# Designing a minibinder against a bacterial RNA 2',3'-cyclic phosphodiesterase

This site poses a problem of mixed chemistry. Exposed aromatic rings lie among arginines, while a neighbouring loop carries glutamates, so a binder has to cover nonpolar surface while negotiating charges of both signs. The target was a bacterial RNA 2',3'-cyclic phosphodiesterase, and the starting design was a helical protein of 63 residues.

Target sequence: MDTIRSFIAIKIPDTIQEKLAGIQEKLKQADAHISWVNSENIHLTLKFLGNIQEKQVADIIAAIKESVQNIAPFQLQIGYAGAFPNIRFPRVIWVGVTDDEQNSLKTLQEDLESRLTRLGFESEQGRFQPHLTLGRVRSQKNRSNLLRAIESMTNVWVGEIPVKAIYLVQSELKPTGSEYTDLAEVKILSVK

Starting binder: MDEEVEDLFLDILEAYYDKERYGLSRKELKELFEKFAEKYPDELKYIAEQFGEEFLKLYKFIY

Here is the predicted structure of the unmutated complex.
Amino acid sequence: MDTIRSFIAIKIPDTIQEKLAGIQEKLKQADAHISWVNSENIHLTLKFLGNIQEKQVADIIAAIKESVQNIAPFQLQIGYAGAFPNIRFPRVIWVGVTDDEQNSLKTLQEDLESRLTRLGFESEQGRFQPHLTLGRVRSQKNRSNLLRAIESMTNVWVGEIPVKAIYLVQSELKPTGSEYTDLAEVKILSVK
Amino acid sequence: MDEEVEDLFLDILEAYYDKERYGLSRKELKELFEKFAEKYPDELKYIAEQFGEEFLKLYKFIY
Repeated sequence: MDTIRSFIAIKIPDTIQEKLAGIQEKLKQADAHISWVNSENIHLTLKFLGNIQEKQVADIIAAIKESVQNIAPFQLQIGYAGAFPNIRFPRVIWVGVTDDEQNSLKTLQEDLESRLTRLGFESEQGRFQPHLTLGRVRSQKNRSNLLRAIESMTNVWVGEIPVKAIYLVQSELKPTGSEYTDLAEVKILSVK
Repeated sequence: MDEEVEDLFLDILEAYYDKERYGLSRKELKELFEKFAEKYPDELKYIAEQFGEEFLKLYKFIY
């Protein structure tokens, strides 16, 4: 039986995607060897599910619906460029995500994680580190220039995003990169 | 220390942080680290010192 490579995500508004593309353009000036995420595909991953069977999709959608039942739509702050593992040894270049004062994102992620663990998905065990991936470093070419470019953006503020829905997304590897298909959209409604 | 050995360890750290790209389970990541440690046993102390907290995060996650 074929499997579906999938993840659960929050999508980014077009206006924020455009600002992130602008950050990517500035970072490209370092002329480092980087594989850039298409700005249209930049997203906030809540949980990577890996390969799932089609028969699991309904149970996963139900878990997502339950995880959002008791929350209201909320806002996230997007800003500050950084890298994993760190900016001295950059491998994944990202922009950070800051939770609201009520820790709505943390609460959602923890509840969702608990429900998915009961469905048999591996627990993260470590900390959830919300971020928006911009690109992946492929070699040591011009690493010093890249470090300097990232450092110049550690204080950049991009904007605010509304979180009104959670998506179950299928990814397919194509010769031209990953293609994404929404398997479900689960809207976050006003608290009862 | 050999820059190449540091790069190989960084590949493991990248896989730890970027599950969406690499899709490695904890067990698979542990096996990758153990192969690295078996091949470069003399370098492991230097790698642990050089990467500090990042080494500890990985170690605690896989063990």

All structures and binding effects described here were computed, and none was measured. Each step changed the best design so far, called the template.

## Step 1: Y17L + E20P

With Y17L + E20P, the predicted affinity fell sharply. In the template, Tyr17 of the first helix lay against the target's Phe84 and Pro85. Glu20, in the following loop, hydrogen-bonded to the target's Arg5, His43 and Thr45 and touched Phe48. The variant could not be placed reliably on the target. Losing either the ring or that polar network could have been responsible.

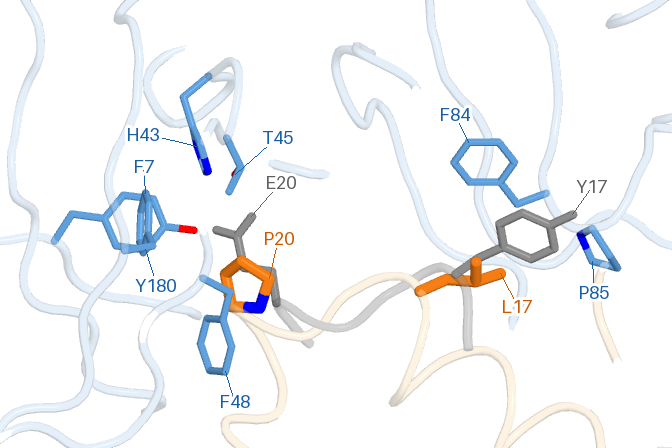
Y17L + E20P near the target's His43, Thr45, Phe84 and Pro85, with old side chains gray, new ones orange and target residues blue. Each close-up shows one of several predicted models, with close polar atoms joined by dashes; the text counts only contacts that most of the models share.

## Step 2: E3D

E3D was evaluated for its effect on binding, and the prediction was neutral. Glu3, early in the first helix, only grazed the target's Gln140, and the shorter aspartate made no lasting contact. There was apparently little to lose, and the template stood.

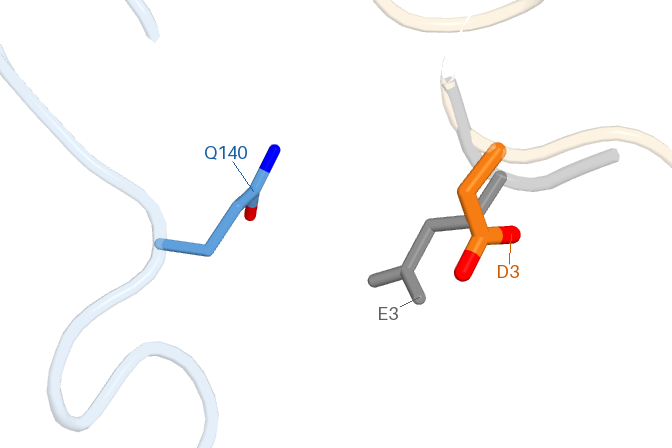
E3D beside the target's Gln140.

## Step 3: D11E + R21K

Relative to the template, D11E + R21K made the predicted interaction neither stronger nor weaker. In the loop, Lys21 still rested on the target's Arg136 but avoided Arg21's close approach to the positive charges of Arg136 and Arg138. In the first helix, Glu11 gave up Asp11's salt bridge to the target's Arg91, and the binder's Asp7 and Glu14 also lost salt bridges. Gains and losses may have cancelled, and neither change was kept.

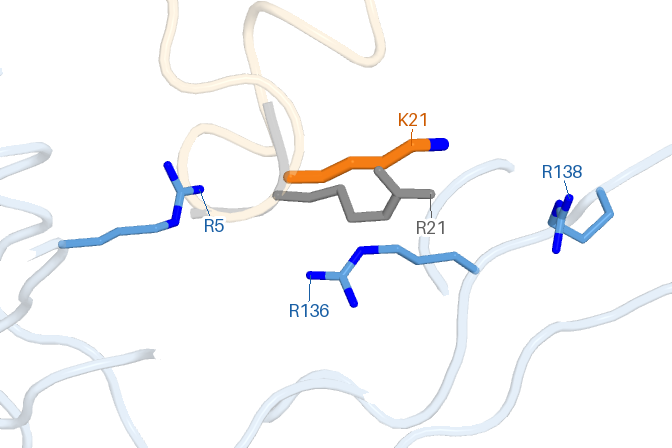
R21K with the target's Arg5, Arg136 and Arg138.

## Step 4: L10K

Upon L10K, the complex was predicted to form less readily. Leu10, in the first helix, had covered the target's Pro85 and Phe89. Lysine still reached Phe89 and touched Arg91, but it left Pro85 and brought its charge near Arg143, while the binder's Asp7 lost its salt bridge to Arg91. A cation probably suited this nonpolar, arginine-rimmed patch poorly, and leucine stayed.

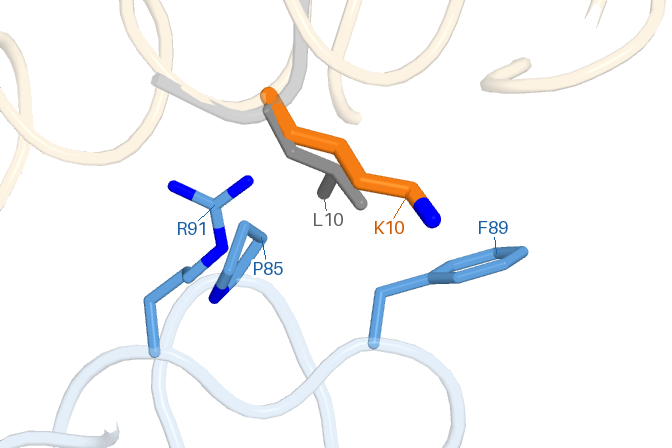
L10K among the target's Pro85, Phe89 and Arg91.

## Step 5: L13F + D18L

With L13F + D18L, the computed affinity dropped steeply. The helical Leu13 had sat on the target's Pro85, while Asp18, in the loop, touched Val92 and paired with Arg136. No dependable binding arrangement emerged for the variant. A crowded phenylalanine or the missing carboxylate could each account for that.

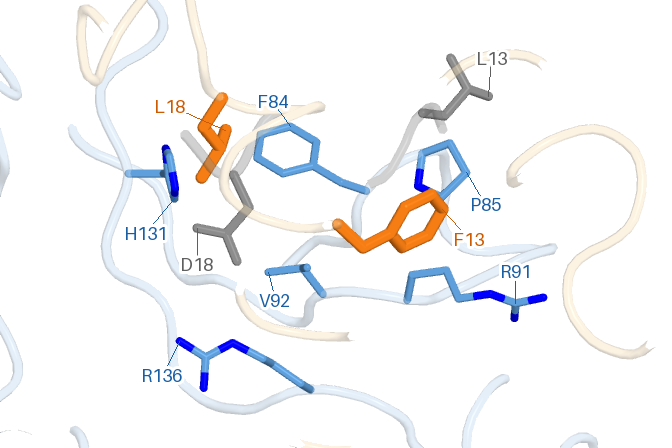
L13F + D18L near the target's Pro85, Val92 and Arg136.

## Step 6: S25E

For S25E, the predicted effect on binding was strongly unfavorable. The loop residue Ser25 had merely brushed the target's Glu122, and glutamate put a second negative charge beside it. Repulsion was the likely cause, a reminder that even a marginal position can be sensitive to charge.

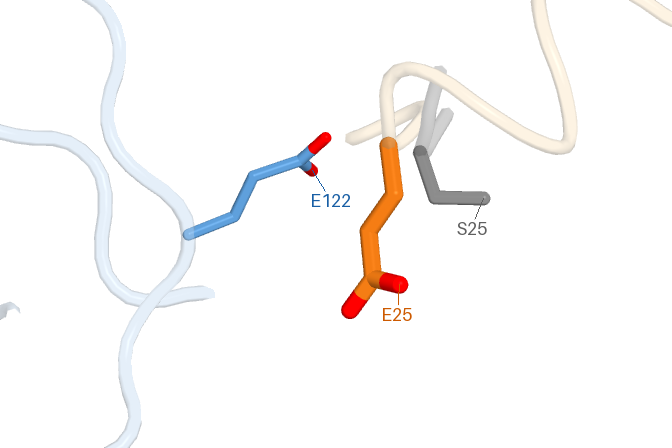
S25E beside the target's Glu122.

## Step 7: M1L + Y16F

Relative to the template, M1L + Y16F strengthened the predicted interaction. Neither residue at the binder's N-terminus engaged the target. Tyr16, in the first helix, had also lacked a steady contact, but Phe16 lay against the target's Arg127 and made a backbone hydrogen bond with it. The binder's Glu6 also reached the target's Phe89. Aromatic rings pack well against arginine, which pointed to Phe16, although it was not tested alone. Both changes entered the template.

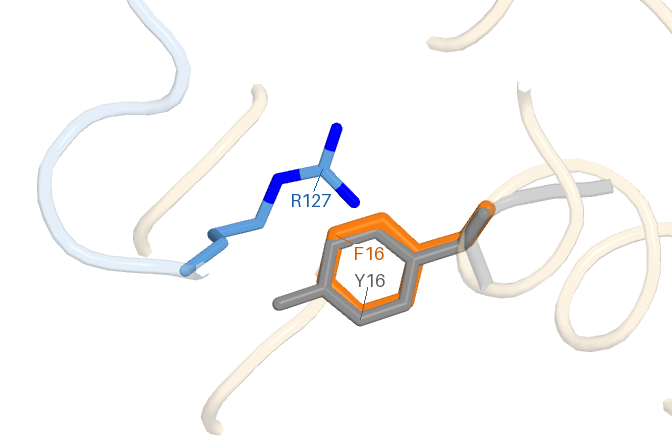
Y16F with the target's Arg127.

## Step 8: K19P

Upon K19P, the modelled complex formed more readily. Lys19, in the loop, had formed a salt bridge with the target's Glu124 but also sat close to the positive Arg127. Proline packed against that arginine instead, and the binder's Ala15 gained a backbone hydrogen bond to it. Relief of repulsion, perhaps with a stiffer loop, seemed to outweigh the lost ion pair. Pro19 was carried forward.

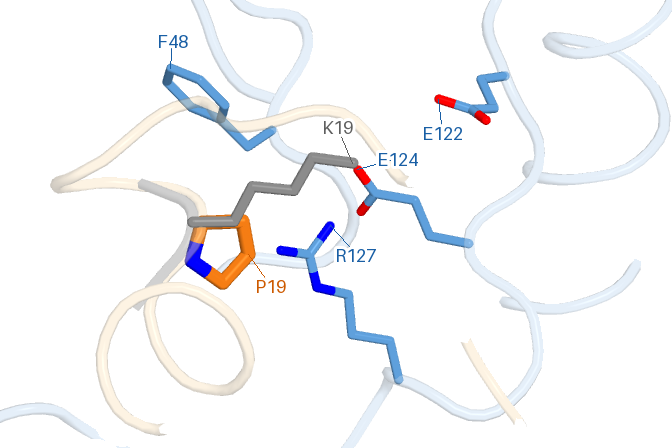
K19P near the target's Phe48, Glu124 and Arg127.

## Step 9: D18N + E20P

With D18N + E20P, the expected affinity fell a long way. The changes removed the loop carboxylates that had engaged the target's Arg136 (Asp18) and its His43 and Thr45 (Glu20), and the variant found no convincing position on the target. Every large loss involving these residues came from a paired change, so their separate importance remained uncertain.

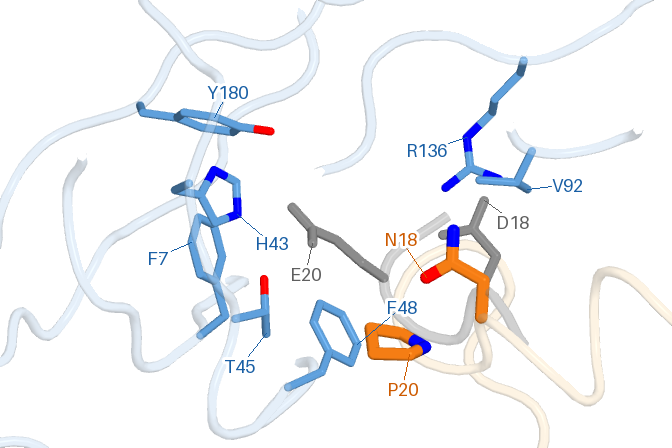
D18N + E20P near the target's His43, Thr45, Val92 and Arg136.

## Step 10: D7Q

D7Q was assessed next, and its computed effect was neutral. Asp7, in the first helix, had a salt bridge to the target's Arg91 and a hydrogen bond to Gln140. Glutamine replaced these with hydrogen bonds to Arg91, suggesting that a polar group served here as well as a charge. The template kept aspartate.

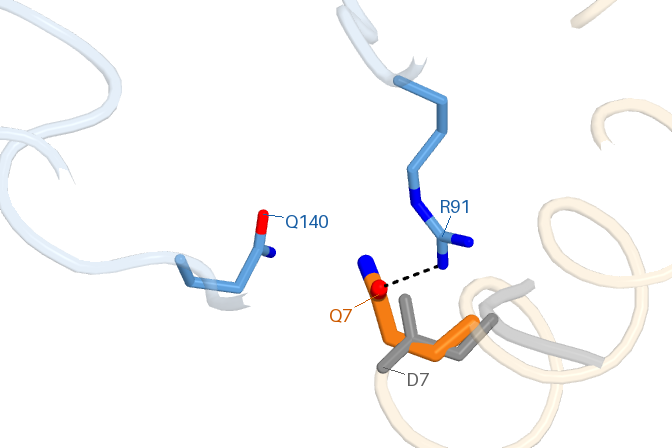
D7Q with the target's Arg91 and Gln140.

## Step 11: R21Y + Y22S

Relative to the template, R21Y + Y22S made the predicted interaction stronger. Tyr21 preserved the loop's packing on the target's Arg136 without Arg21's positive charge near Arg136 and Arg138. Ser22 gave up only a glancing contact with Arg138, and the binder's Arg26 gained a hydrogen bond to the target's Gln125. A neutral ring plausibly suited these arginines, but the credit could not be divided, and both changes were kept.

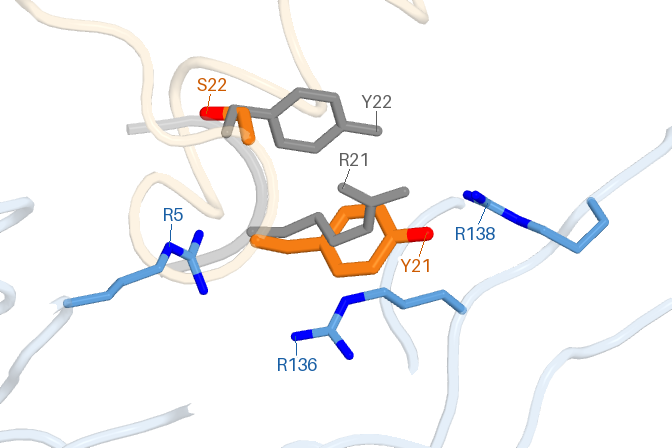
R21Y + Y22S near the target's Arg5, Arg136 and Arg138.

## Step 12: S25E + F51Q

Upon S25E + F51Q, the complex was expected to form less readily. Glu25 again approached the target's Glu122. In the third helix, Gln51 retained Phe51's contact with the target's Phe89 and added a hydrogen bond to Asn86, while the binder's Leu10 slipped off Pro85. Step 6 made Glu25 the likelier culprit, leaving the glutamine's own effect unresolved. The template stood.

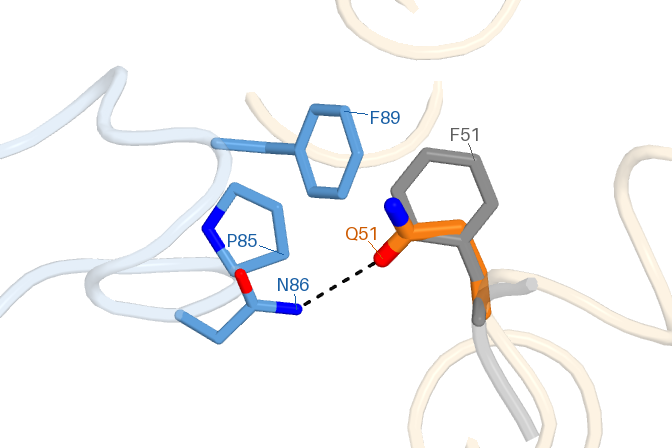
F51Q with the target's Pro85, Asn86 and Phe89.

## Step 13: R26K + F61Y

With R26K + F61Y, the predicted affinity stayed about where it was. Lys26, in the second helix, reproduced arginine's hydrogen bonds to the target's Glu122 and Gln125. In the fourth helix, Tyr61 kept the ring against the target's Glu124 and Arg127, lost Gln125 and added a hydrogen bond to Arg127. These conservative changes were not adopted.

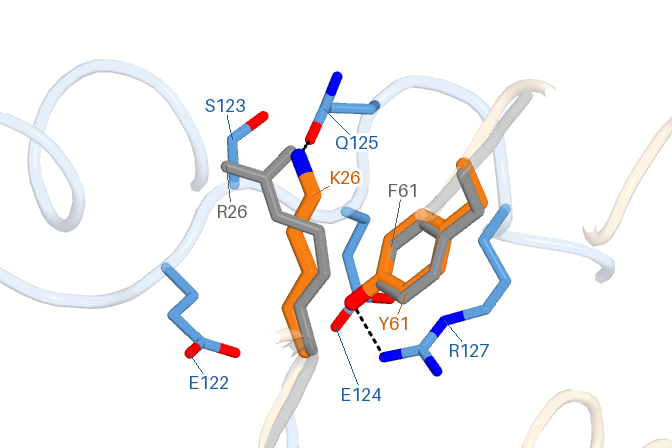
R26K + F61Y along the target's loop from Glu122 to Arg127.

## Step 14: D7E + F61Y

The prediction for D7E + F61Y was neutral. Glu7 kept aspartate's bonds to the target's Arg91 and Gln140 and added packing on Gln140. Tyr61 retained all of phenylalanine's contacts and again hydrogen-bonded to Arg127. Such exposed additions may gain little over contact with water, and the template was unchanged.

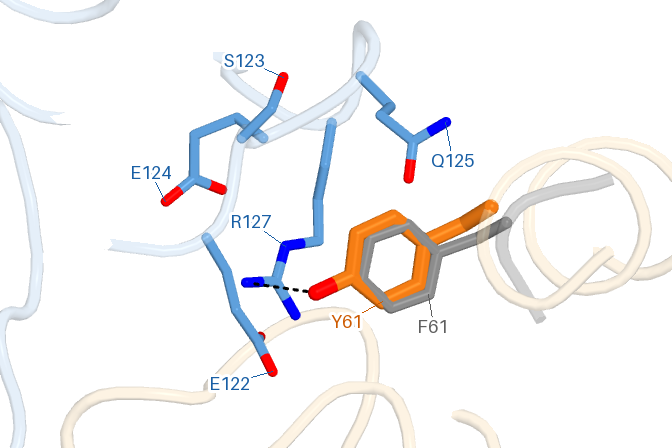
F61Y near the target's Glu124, Gln125 and Arg127.

## Step 15: Y17W + R26K

Relative to the template, Y17W + R26K left the modelled interaction about as strong. Trp17 covered the target's Phe84 and Pro85, as tyrosine had, and extended to Arg127. Lys26 held its backbone hydrogen bond to Glu122 but lost Gln125, and the binder's contacts with Asn86, Phe89 and Gln140 thinned. The larger ring seemed to fit without net benefit, and neither change was kept.

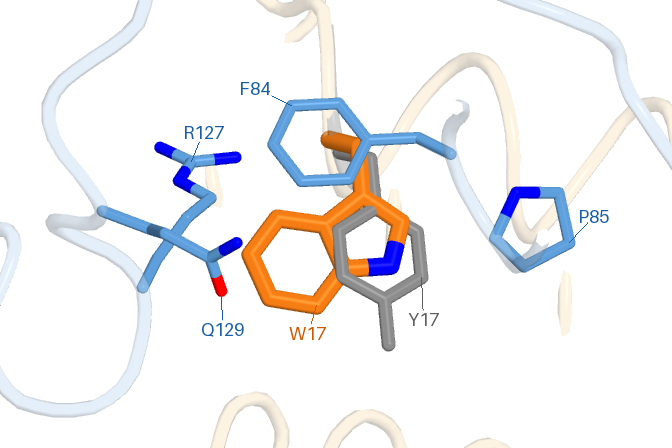
Y17W with the target's Phe84, Pro85 and Arg127.

## The final design: M1L + Y16F + K19P + R21Y + Y22S

The best design was the template from step 11. It was predicted to bind far better than the start, with a confidently modelled interface.

Final binder: LDEEVEDLFLDILEAFYDPEYSGLSRKELKELFEKFAEKYPDELKYIAEQFGEEFLKLYKFIY

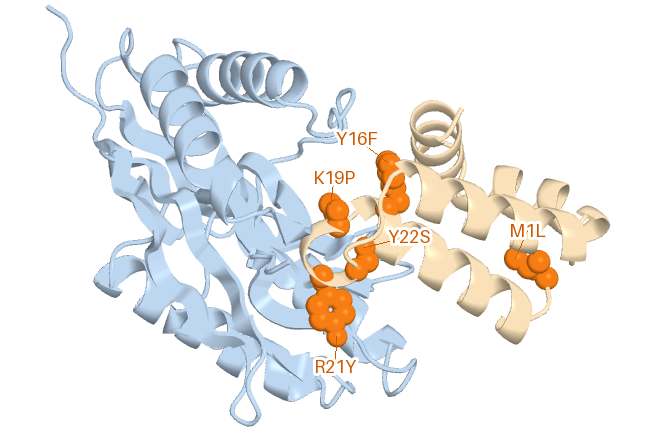
The final complex, with the target pale blue, the binder pale orange and the side chains that differ from the start as orange spheres.

## What the target wants from a binder

The predictions favored a nonpolar face over the target's Phe84, Pro85 and Phe89, supplied by the binder's Leu10, Leu13, Phe51 and an aromatic residue at 17. They also favored keeping the binder's Asp18 against Arg136 and Glu20 against His43 and Thr45, although neither was tested alone. Positions 7, 26 and 61 were more forgiving, accepting acid or amide, either long cation, and phenylalanine or tyrosine, respectively.

The predicted gains came in designs that set uncharged rings against target arginines: Phe16 and Pro19 on Arg127, and Tyr21 on Arg136. Of these, only proline was isolated. The computed results argued against lysine at binder positions 10 and 19, near target arginines, and against glutamate at 25, beside the target's Glu122.